# Reading a minibinder's interface with a DHHA1 domain, mutant by mutant

The target is a bacterial DHHA1 domain-containing protein, and the sequence here may represent just one domain of it.

Target sequence: MTIKGIRFGAICVDRTEERKWSFRSKGSFDVNSFARQHFEGGGHFNASGGRSSKGLEQTILDFKAILPAYQLQLQ

Starting design, an 87-residue minibinder: MKKKFLIAIESLEEKDGVLLLTIKVYFRDEKGKERVRKFPLFFIGYSPEFKKFLKEFVEEYKGKLIKSNSEAEEYIKNILDMLENYQ

Predicted complex (target, then binder):
């Protein structure tokens, strides 16, 4: 069963030493490549993890700043 | 997994094609002390139907505590599964 109406979902977990990401996608958006390129991560094509050593606020800002480059893939 | 989670919805924001749902998760540590963590969840490339559903979900549960095994839609269950995997 797929989650209808979402191309890309992400959750950020604020750990003590780092921020941990979980990325999920549906269809053709490659979260493995996304995680490897931007968040020192990887995994499966539609389900990958990542990390950031920055604070939570800066990590969120970085994520938001990255998204425009993927606009056509995420529409 | 032996921990119980209580979930509260803190906020839902939409800006520049991104839905940001912030939740609080309440749990007890091994010493019995209550702890809370905030989890930002981002949804991108969402349909109008998903957006409507999420807004209605937030309105329905505003001011309430949600158990980890709530009857929420499959995507909330997926969020809860992600939370359990990051304990």

The site combines strands and helices. A target strand runs from R7 to D14, with W21 and R24 on another, while L56, I60, F63 and L67 come from a helical stretch. The binder's third strand lies along the first of these strands, joined by backbone hydrogen bonds.

Every structure and binding effect described here is computed, not measured. Each mutant is built on the best design so far and compared with it, and mutation positions always refer to the binder.

## 1. Position 42

Problem: Is predicted binding enhanced by changing F to I at position 42?

Solution: No, it is greatly diminished. The binder's F42, on the third strand, nestles among target A10, W21, I60 and F63. Isoleucine keeps the backbone hydrogen bond to target A10 but loses target I60. The binder shifts, and its D81 gives up a salt bridge to target R24. A shorter side chain that branches next to the backbone probably fills this pocket poorly.

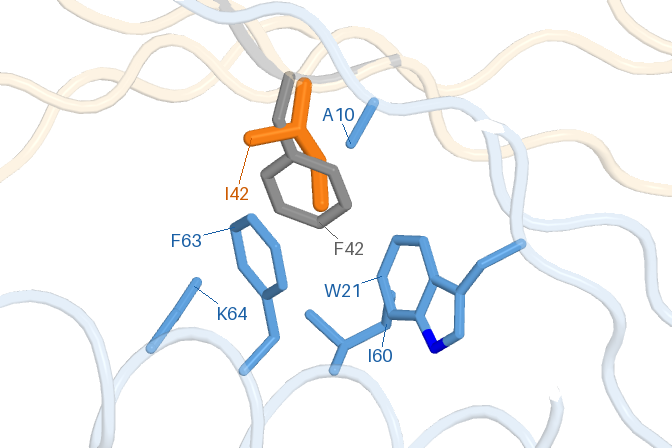
F to I at position 42 near target A10, W21, I60 and F63, with the old side chain gray, the new one orange and target residues blue. Here and below, any dashes link polar atoms that lie close in one sampled model; the text follows the consensus of the predictions, so the two can differ.

## 2. Position 42

Problem: Does F to M at position 42 make this a weaker binder?

Solution: Yes, it is predicted to be weaker. Methionine is hydrophobic and flexible, and still reaches target A10, W21 and F63. Like isoleucine, though, it misses target I60, and the salt bridge to target R24 goes too. Being greasy is apparently not enough here, so F42 stays.

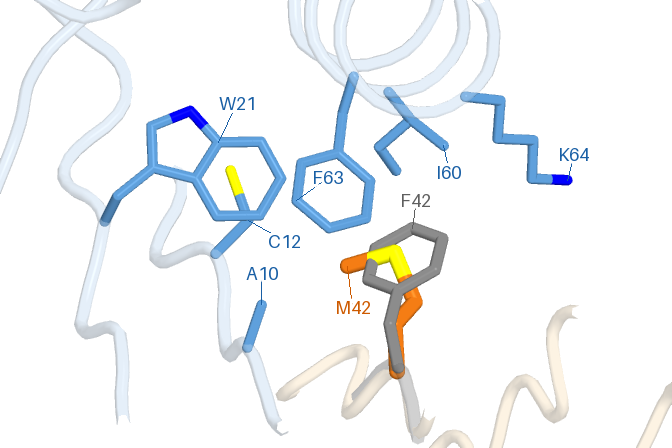
F to M at position 42, with target A10, W21, I60 and F63.

## 3. Positions 42, 45 and 50

Problem: Is it true that F to E at position 42, G to S at position 45 and F to L at position 50 would leave binding unaffected?

Solution: No, predicted binding drops sharply. The model finds no reliable way to place this mutant on the target. Beforehand, the binder's G45 hydrogen-bonds to the backbone of target R7, and its F50, on the first helix, touches target I6. Burying a charge in the hydrophobic pocket is a likely culprit, but the three effects cannot be separated.

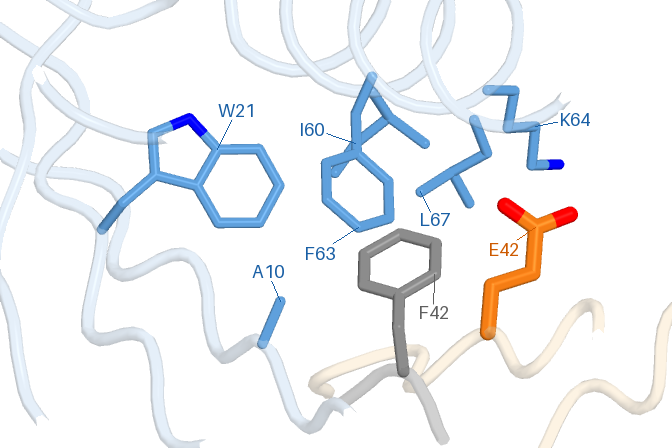
F to E at position 42, with target W21, I60, F63 and L67.

## 4. Position 40

Problem: In what direction, if any, would P to V at position 40 move binding?

Solution: Upward, the model predicts. Valine keeps proline's backbone hydrogen bond to target C12 and its contact with target I60, while trading side-chain contact with target C12 for target L56. The binder resettles, and its K38 now hydrogen-bonds to the backbone of target D14 and touches target L56. Valine suits a strand far better than proline does, which plausibly lets the pairing extend. This mutant becomes the best design so far.

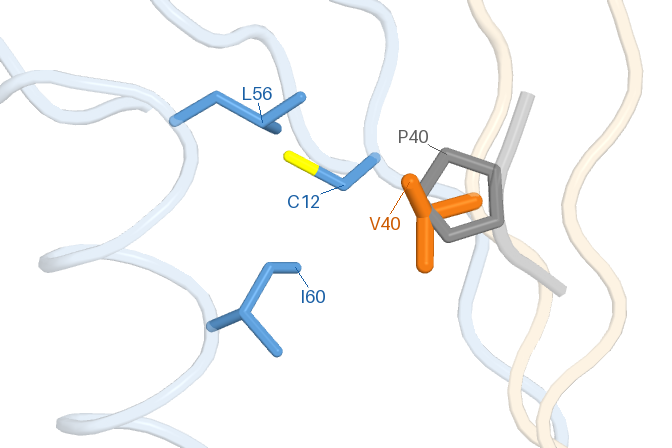
P to V at position 40, with target C12, L56 and I60.

## 5. Positions 42, 46 and 79

Problem: Is it bad news for binding to change F to K at position 42, Y to K at position 46 and I to K at position 79?

Solution: Yes, predicted binding suffers badly. No trustworthy complex emerges. Of the binder residues replaced, Y46 only grazes target G5 and I6 from a loop, and I79 rests against target I3 from the second helix. A charge in place of F42 is again suspect, though the other lysines may share the blame.

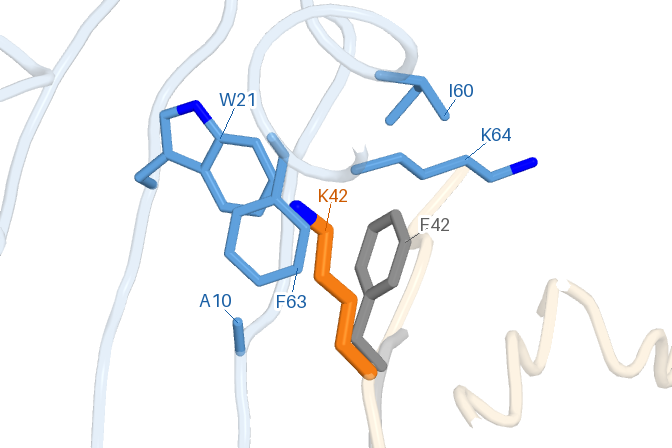
F to K at position 42, laid onto the earlier design's pose, with target W21, I60, F63 and K64.

## 6. Positions 44, 46 and 79

Problem: Is binding enhanced by I to F at position 44, Y to F at position 46 and I to A at position 79?

Solution: No, it is predicted to fall a long way. The binder's I44 sits among target F8, F63, L67 and L74. Phenylalanine loses target F63 and L67, along with the backbone hydrogen bond to target R7, and the binder moves. Neither of the other new residues holds a lasting target contact. The ring may be too bulky, although this mutant cannot isolate its effect.

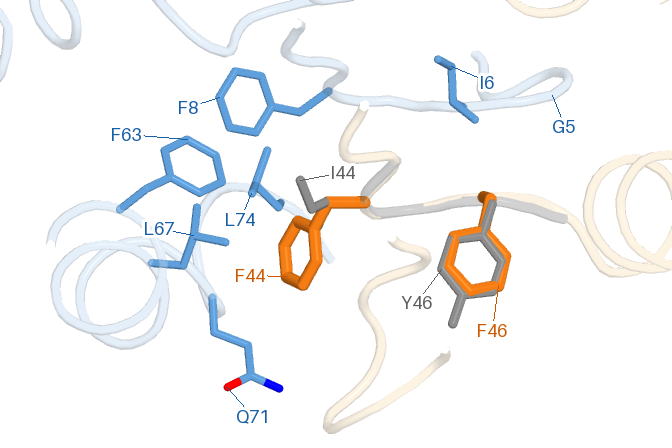
I to F at position 44 and Y to F at position 46, with target G5, I6, F8, F63, L67 and L74.

## 7. Positions 35, 37 and 38

Problem: Do R to Y at position 35, R to I at position 37 and K to R at position 38 weaken the binder?

Solution: No, predicted binding is about the same. Position 35 has little contact either way. Isoleucine at 37 loosens the contact with target V13 but removes a positive charge near target R15. Arginine at 38 keeps the backbone hydrogen bond to target D14 and loses target L56. Gains and losses may cancel, and none of these mutations is kept.

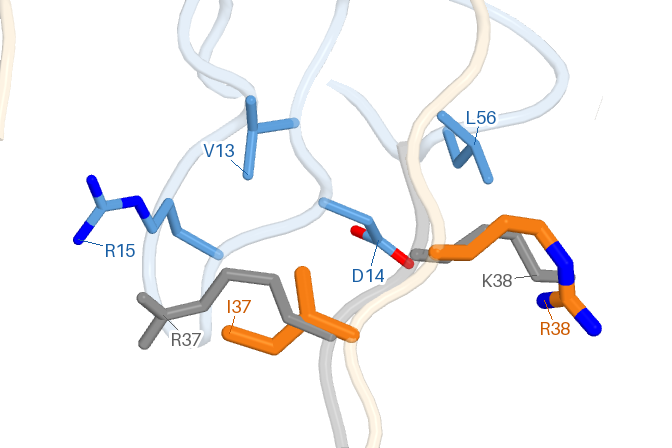
K to R at position 38 and R to I at position 37, with target V13, D14, R15 and L56.

## 8. Position 42

Problem: Is it true that F to L at position 42 would leave binding unaffected?

Solution: Yes, essentially unaffected in the prediction. Leucine gives up side-chain contact with target A10 and K64 but holds target W21, I60 and F63. Isoleucine and methionine, tried on the starting design, both missed target I60, so reaching it may matter more than having an aromatic ring. With nothing gained, F42 remains.

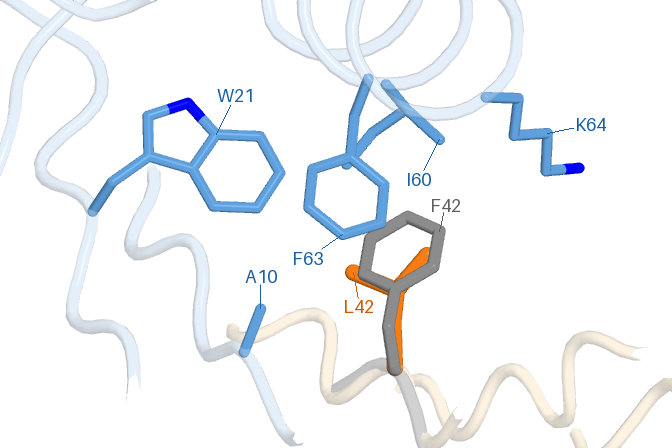
F to L at position 42, with target A10, W21, I60, F63 and K64.

## 9. Positions 22, 45 and 82

Problem: Which way, if any, would T to R at position 22, G to V at position 45 and M to R at position 82 move binding?

Solution: Upward, by prediction. Arginine at 22, on the second strand, forms a salt bridge with target E57, where threonine had no stable contact. Valine at 45 adds a side chain that meets target I6, R7, F8 and L74, and its backbone hydrogen bond goes to target F8 where glycine's went to target R7. Arginine at 82 loses methionine's contact with target I3.

The binder shifts and sheds some other contacts, including its F43 against target I6. The salt bridge and added hydrophobic surface are both plausible contributors, but neither is tested alone. All three mutations enter the best design so far.

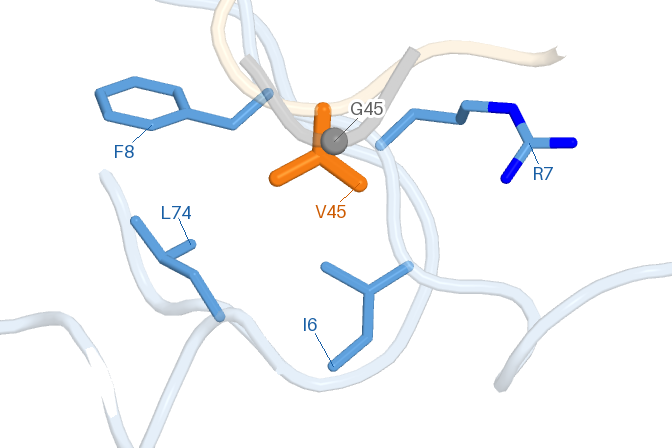
G to V at position 45, with target I6, R7, F8 and L74.

## 10. Position 62

Problem: Is K to L at position 62 bad news for binding?

Solution: Yes, predicted binding suffers greatly. Neither side chain makes lasting contact with the target from this loop. The binder moves, and its S47 and F50 even gain contacts with target G5 and I6. The contacts do not explain the loss, and K62 stays.

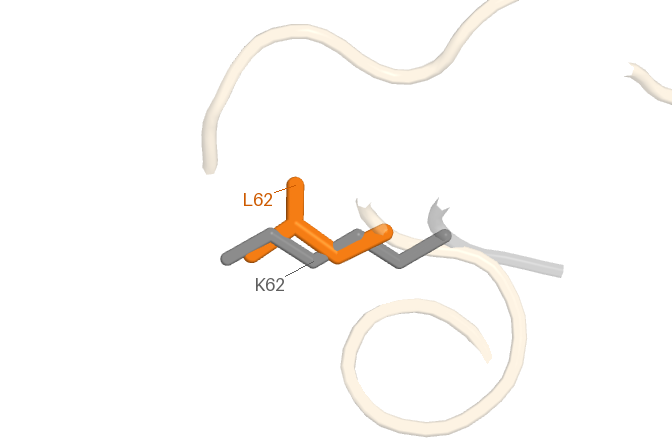
K to L at position 62, with no target residue close enough to draw.

## 11. Position 44

Problem: Is binding enhanced by I to W at position 44?

Solution: No, the model has it greatly diminished. Tryptophan keeps target F8 and L67 and gains target L74, but loses target G9 and F63. The binder shifts, and its V45 loses both side-chain contact and a backbone hydrogen bond with target F8. As with phenylalanine, a large ring seems to fit poorly here.

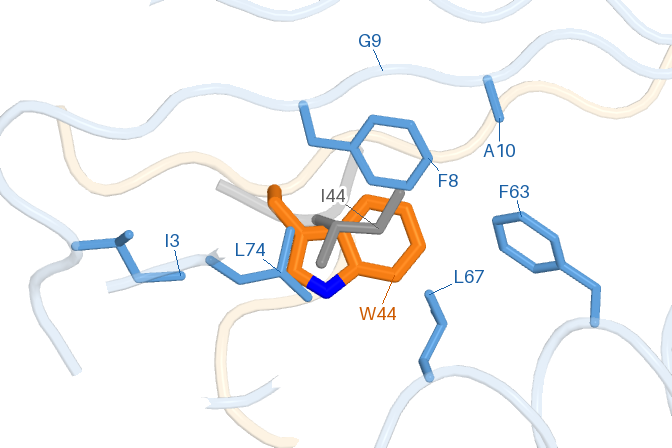
I to W at position 44, with target F8, G9, F63, L67 and L74.

## 12. Positions 37, 44 and 61

Problem: Do R to Q at position 37, I to P at position 44 and Y to Q at position 61 make this a weaker binder?

Solution: Yes, weaker in the prediction. Glutamine at 37 keeps target V13 and adds a hydrogen bond to the backbone of target D14, while position 61 stays off the interface. Proline at 44 still touches target F8, F63 and L67, but the backbone hydrogen bond to target F8 is gone. Proline has no amide hydrogen to donate, making it a plausible, unproven cause.

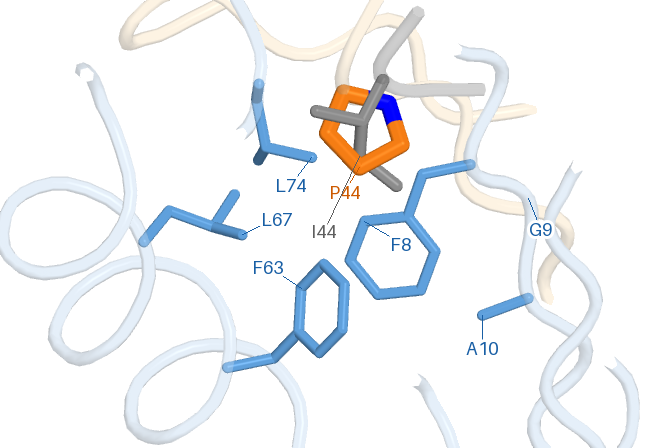
I to P at position 44, with target F8, G9, F63 and L67.

## 13. Position 38

Problem: Is it true that K to N at position 38 would leave binding unaffected?

Solution: No, binding is expected to drop. Asparagine preserves the backbone hydrogen bond to target D14 but lacks the long carbon chain that lysine lays against target L56. That contact may be only part of the story, since arginine also lost it in mutant 7 with no net cost. Length or positive charge may count too.

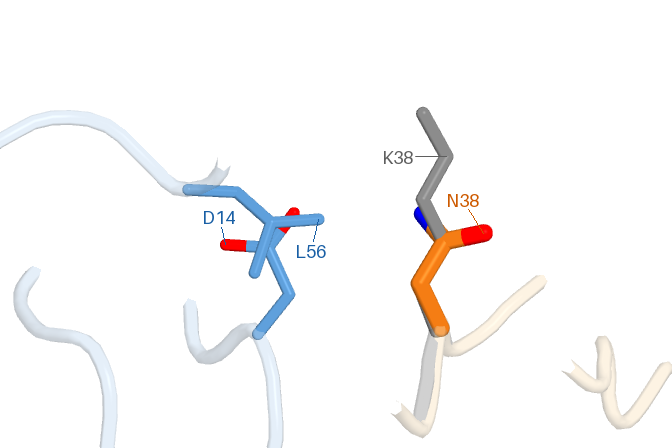
K to N at position 38, with target D14 and L56.

## 14. Position 43

Problem: In what direction, if any, would F to Q at position 43 move binding?

Solution: Downward, the model says. Both side chains only brush target F8 and G9, and the binder's Q87 gains a contact with target R7, so the interface offers no clear explanation. Phenylalanine may help support the binder's own fold.

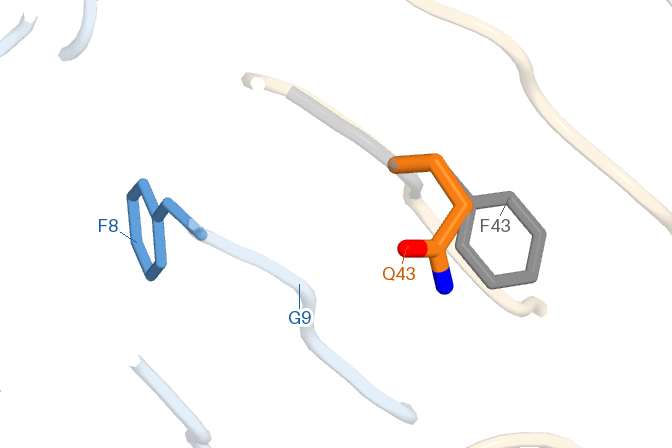
F to Q at position 43, with target F8 and G9.

## 15. Position 39

Problem: Is F to Y at position 39 bad news for binding?

Solution: No, it is neutral news in the prediction. Both rings lie against target V13, and the added hydroxyl finds no new partner on the target. The ring probably does the work, and F39 is retained.

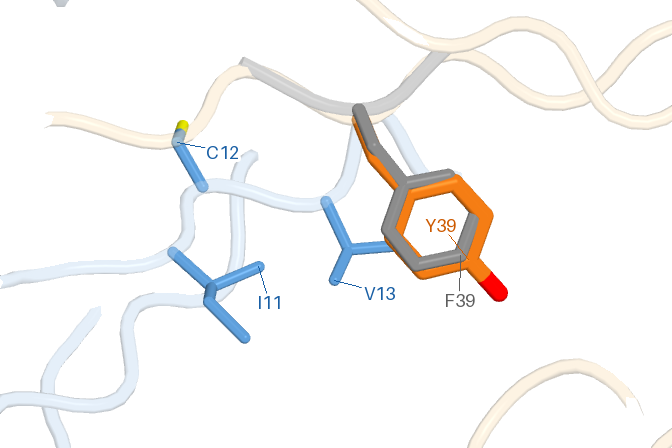
F to Y at position 39, with target I11, C12 and V13.

## 16. Position 37

Problem: Is binding enhanced by R to F at position 37?

Solution: No, predicted binding is greatly diminished. Phenylalanine loses arginine's contact with target V13 and only skims target D14. Farther along the binder's strand, I44 loses target F63 and V45 loses its backbone hydrogen bond to target F8. Isoleucine also loosened the target V13 contact in mutant 7 with no net penalty, so these distant changes may matter more. R37 stays.

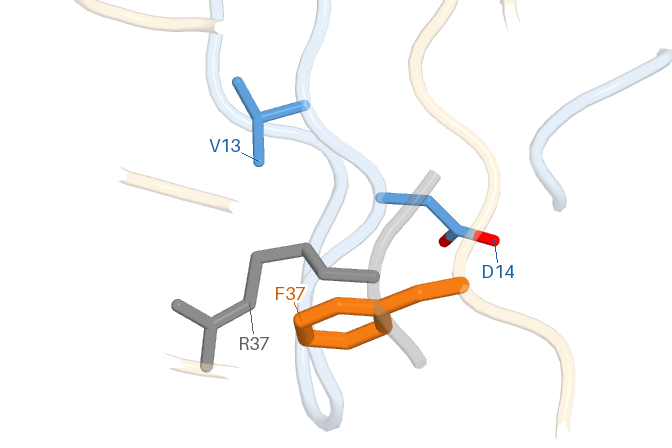
R to F at position 37, with target V13 and D14.

## What this target wants from a binder

The best design overall is mutant 9, carrying P to V at position 40, T to R at position 22, G to V at position 45 and M to R at position 82. It is predicted to bind far better than the starting design, with a confidently modelled interface.

Final design: MKKKFLIAIESLEEKDGVLLLRIKVYFRDEKGKERVRKFVLFFIVYSPEFKKFLKEFVEEYKGKLIKSNSEAEEYIKNILDRLENYQ

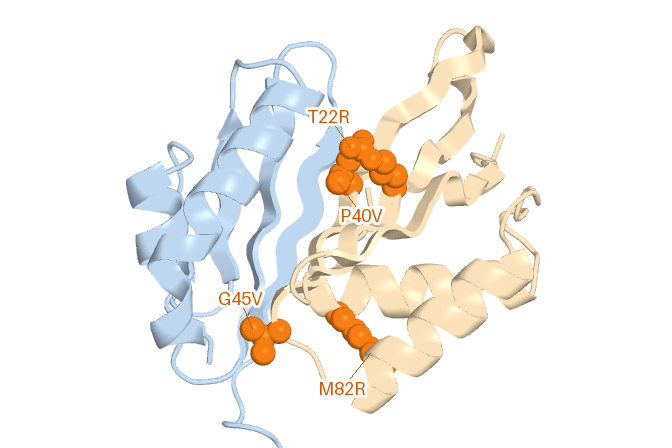
The whole final complex, with the target pale blue, the binder pale orange and side chains that differ from the start as orange spheres.

The predictions favor a binder strand that pairs with the target's, with binder positions 38, 40, 42, 44 and 45 hydrogen-bonding to the backbones of target D14, C12, A10 and F8. Along it, they favor lysine at 38, valine at 40 against target L56 and I60, and phenylalanine or leucine at 42 among target W21, I60 and F63. Isoleucine suits position 44, beside target F63 and L67, and either phenylalanine or tyrosine suits 39.

Valine at 45 and arginine at 22, which pairs with target E57, are favored as part of a set with arginine at 82. The binder's L41 and L80 also cover target I11, and its E84 pairs with target R24.

The predictions argue against isoleucine or methionine at 42, tryptophan at 44, phenylalanine at 37 and asparagine at 38. Charges at 42, and phenylalanine or proline at 44, also look unfavorable, though they appear only alongside other mutations. The binder's F43 and K62 seem worth keeping even though they make little or no contact with the target.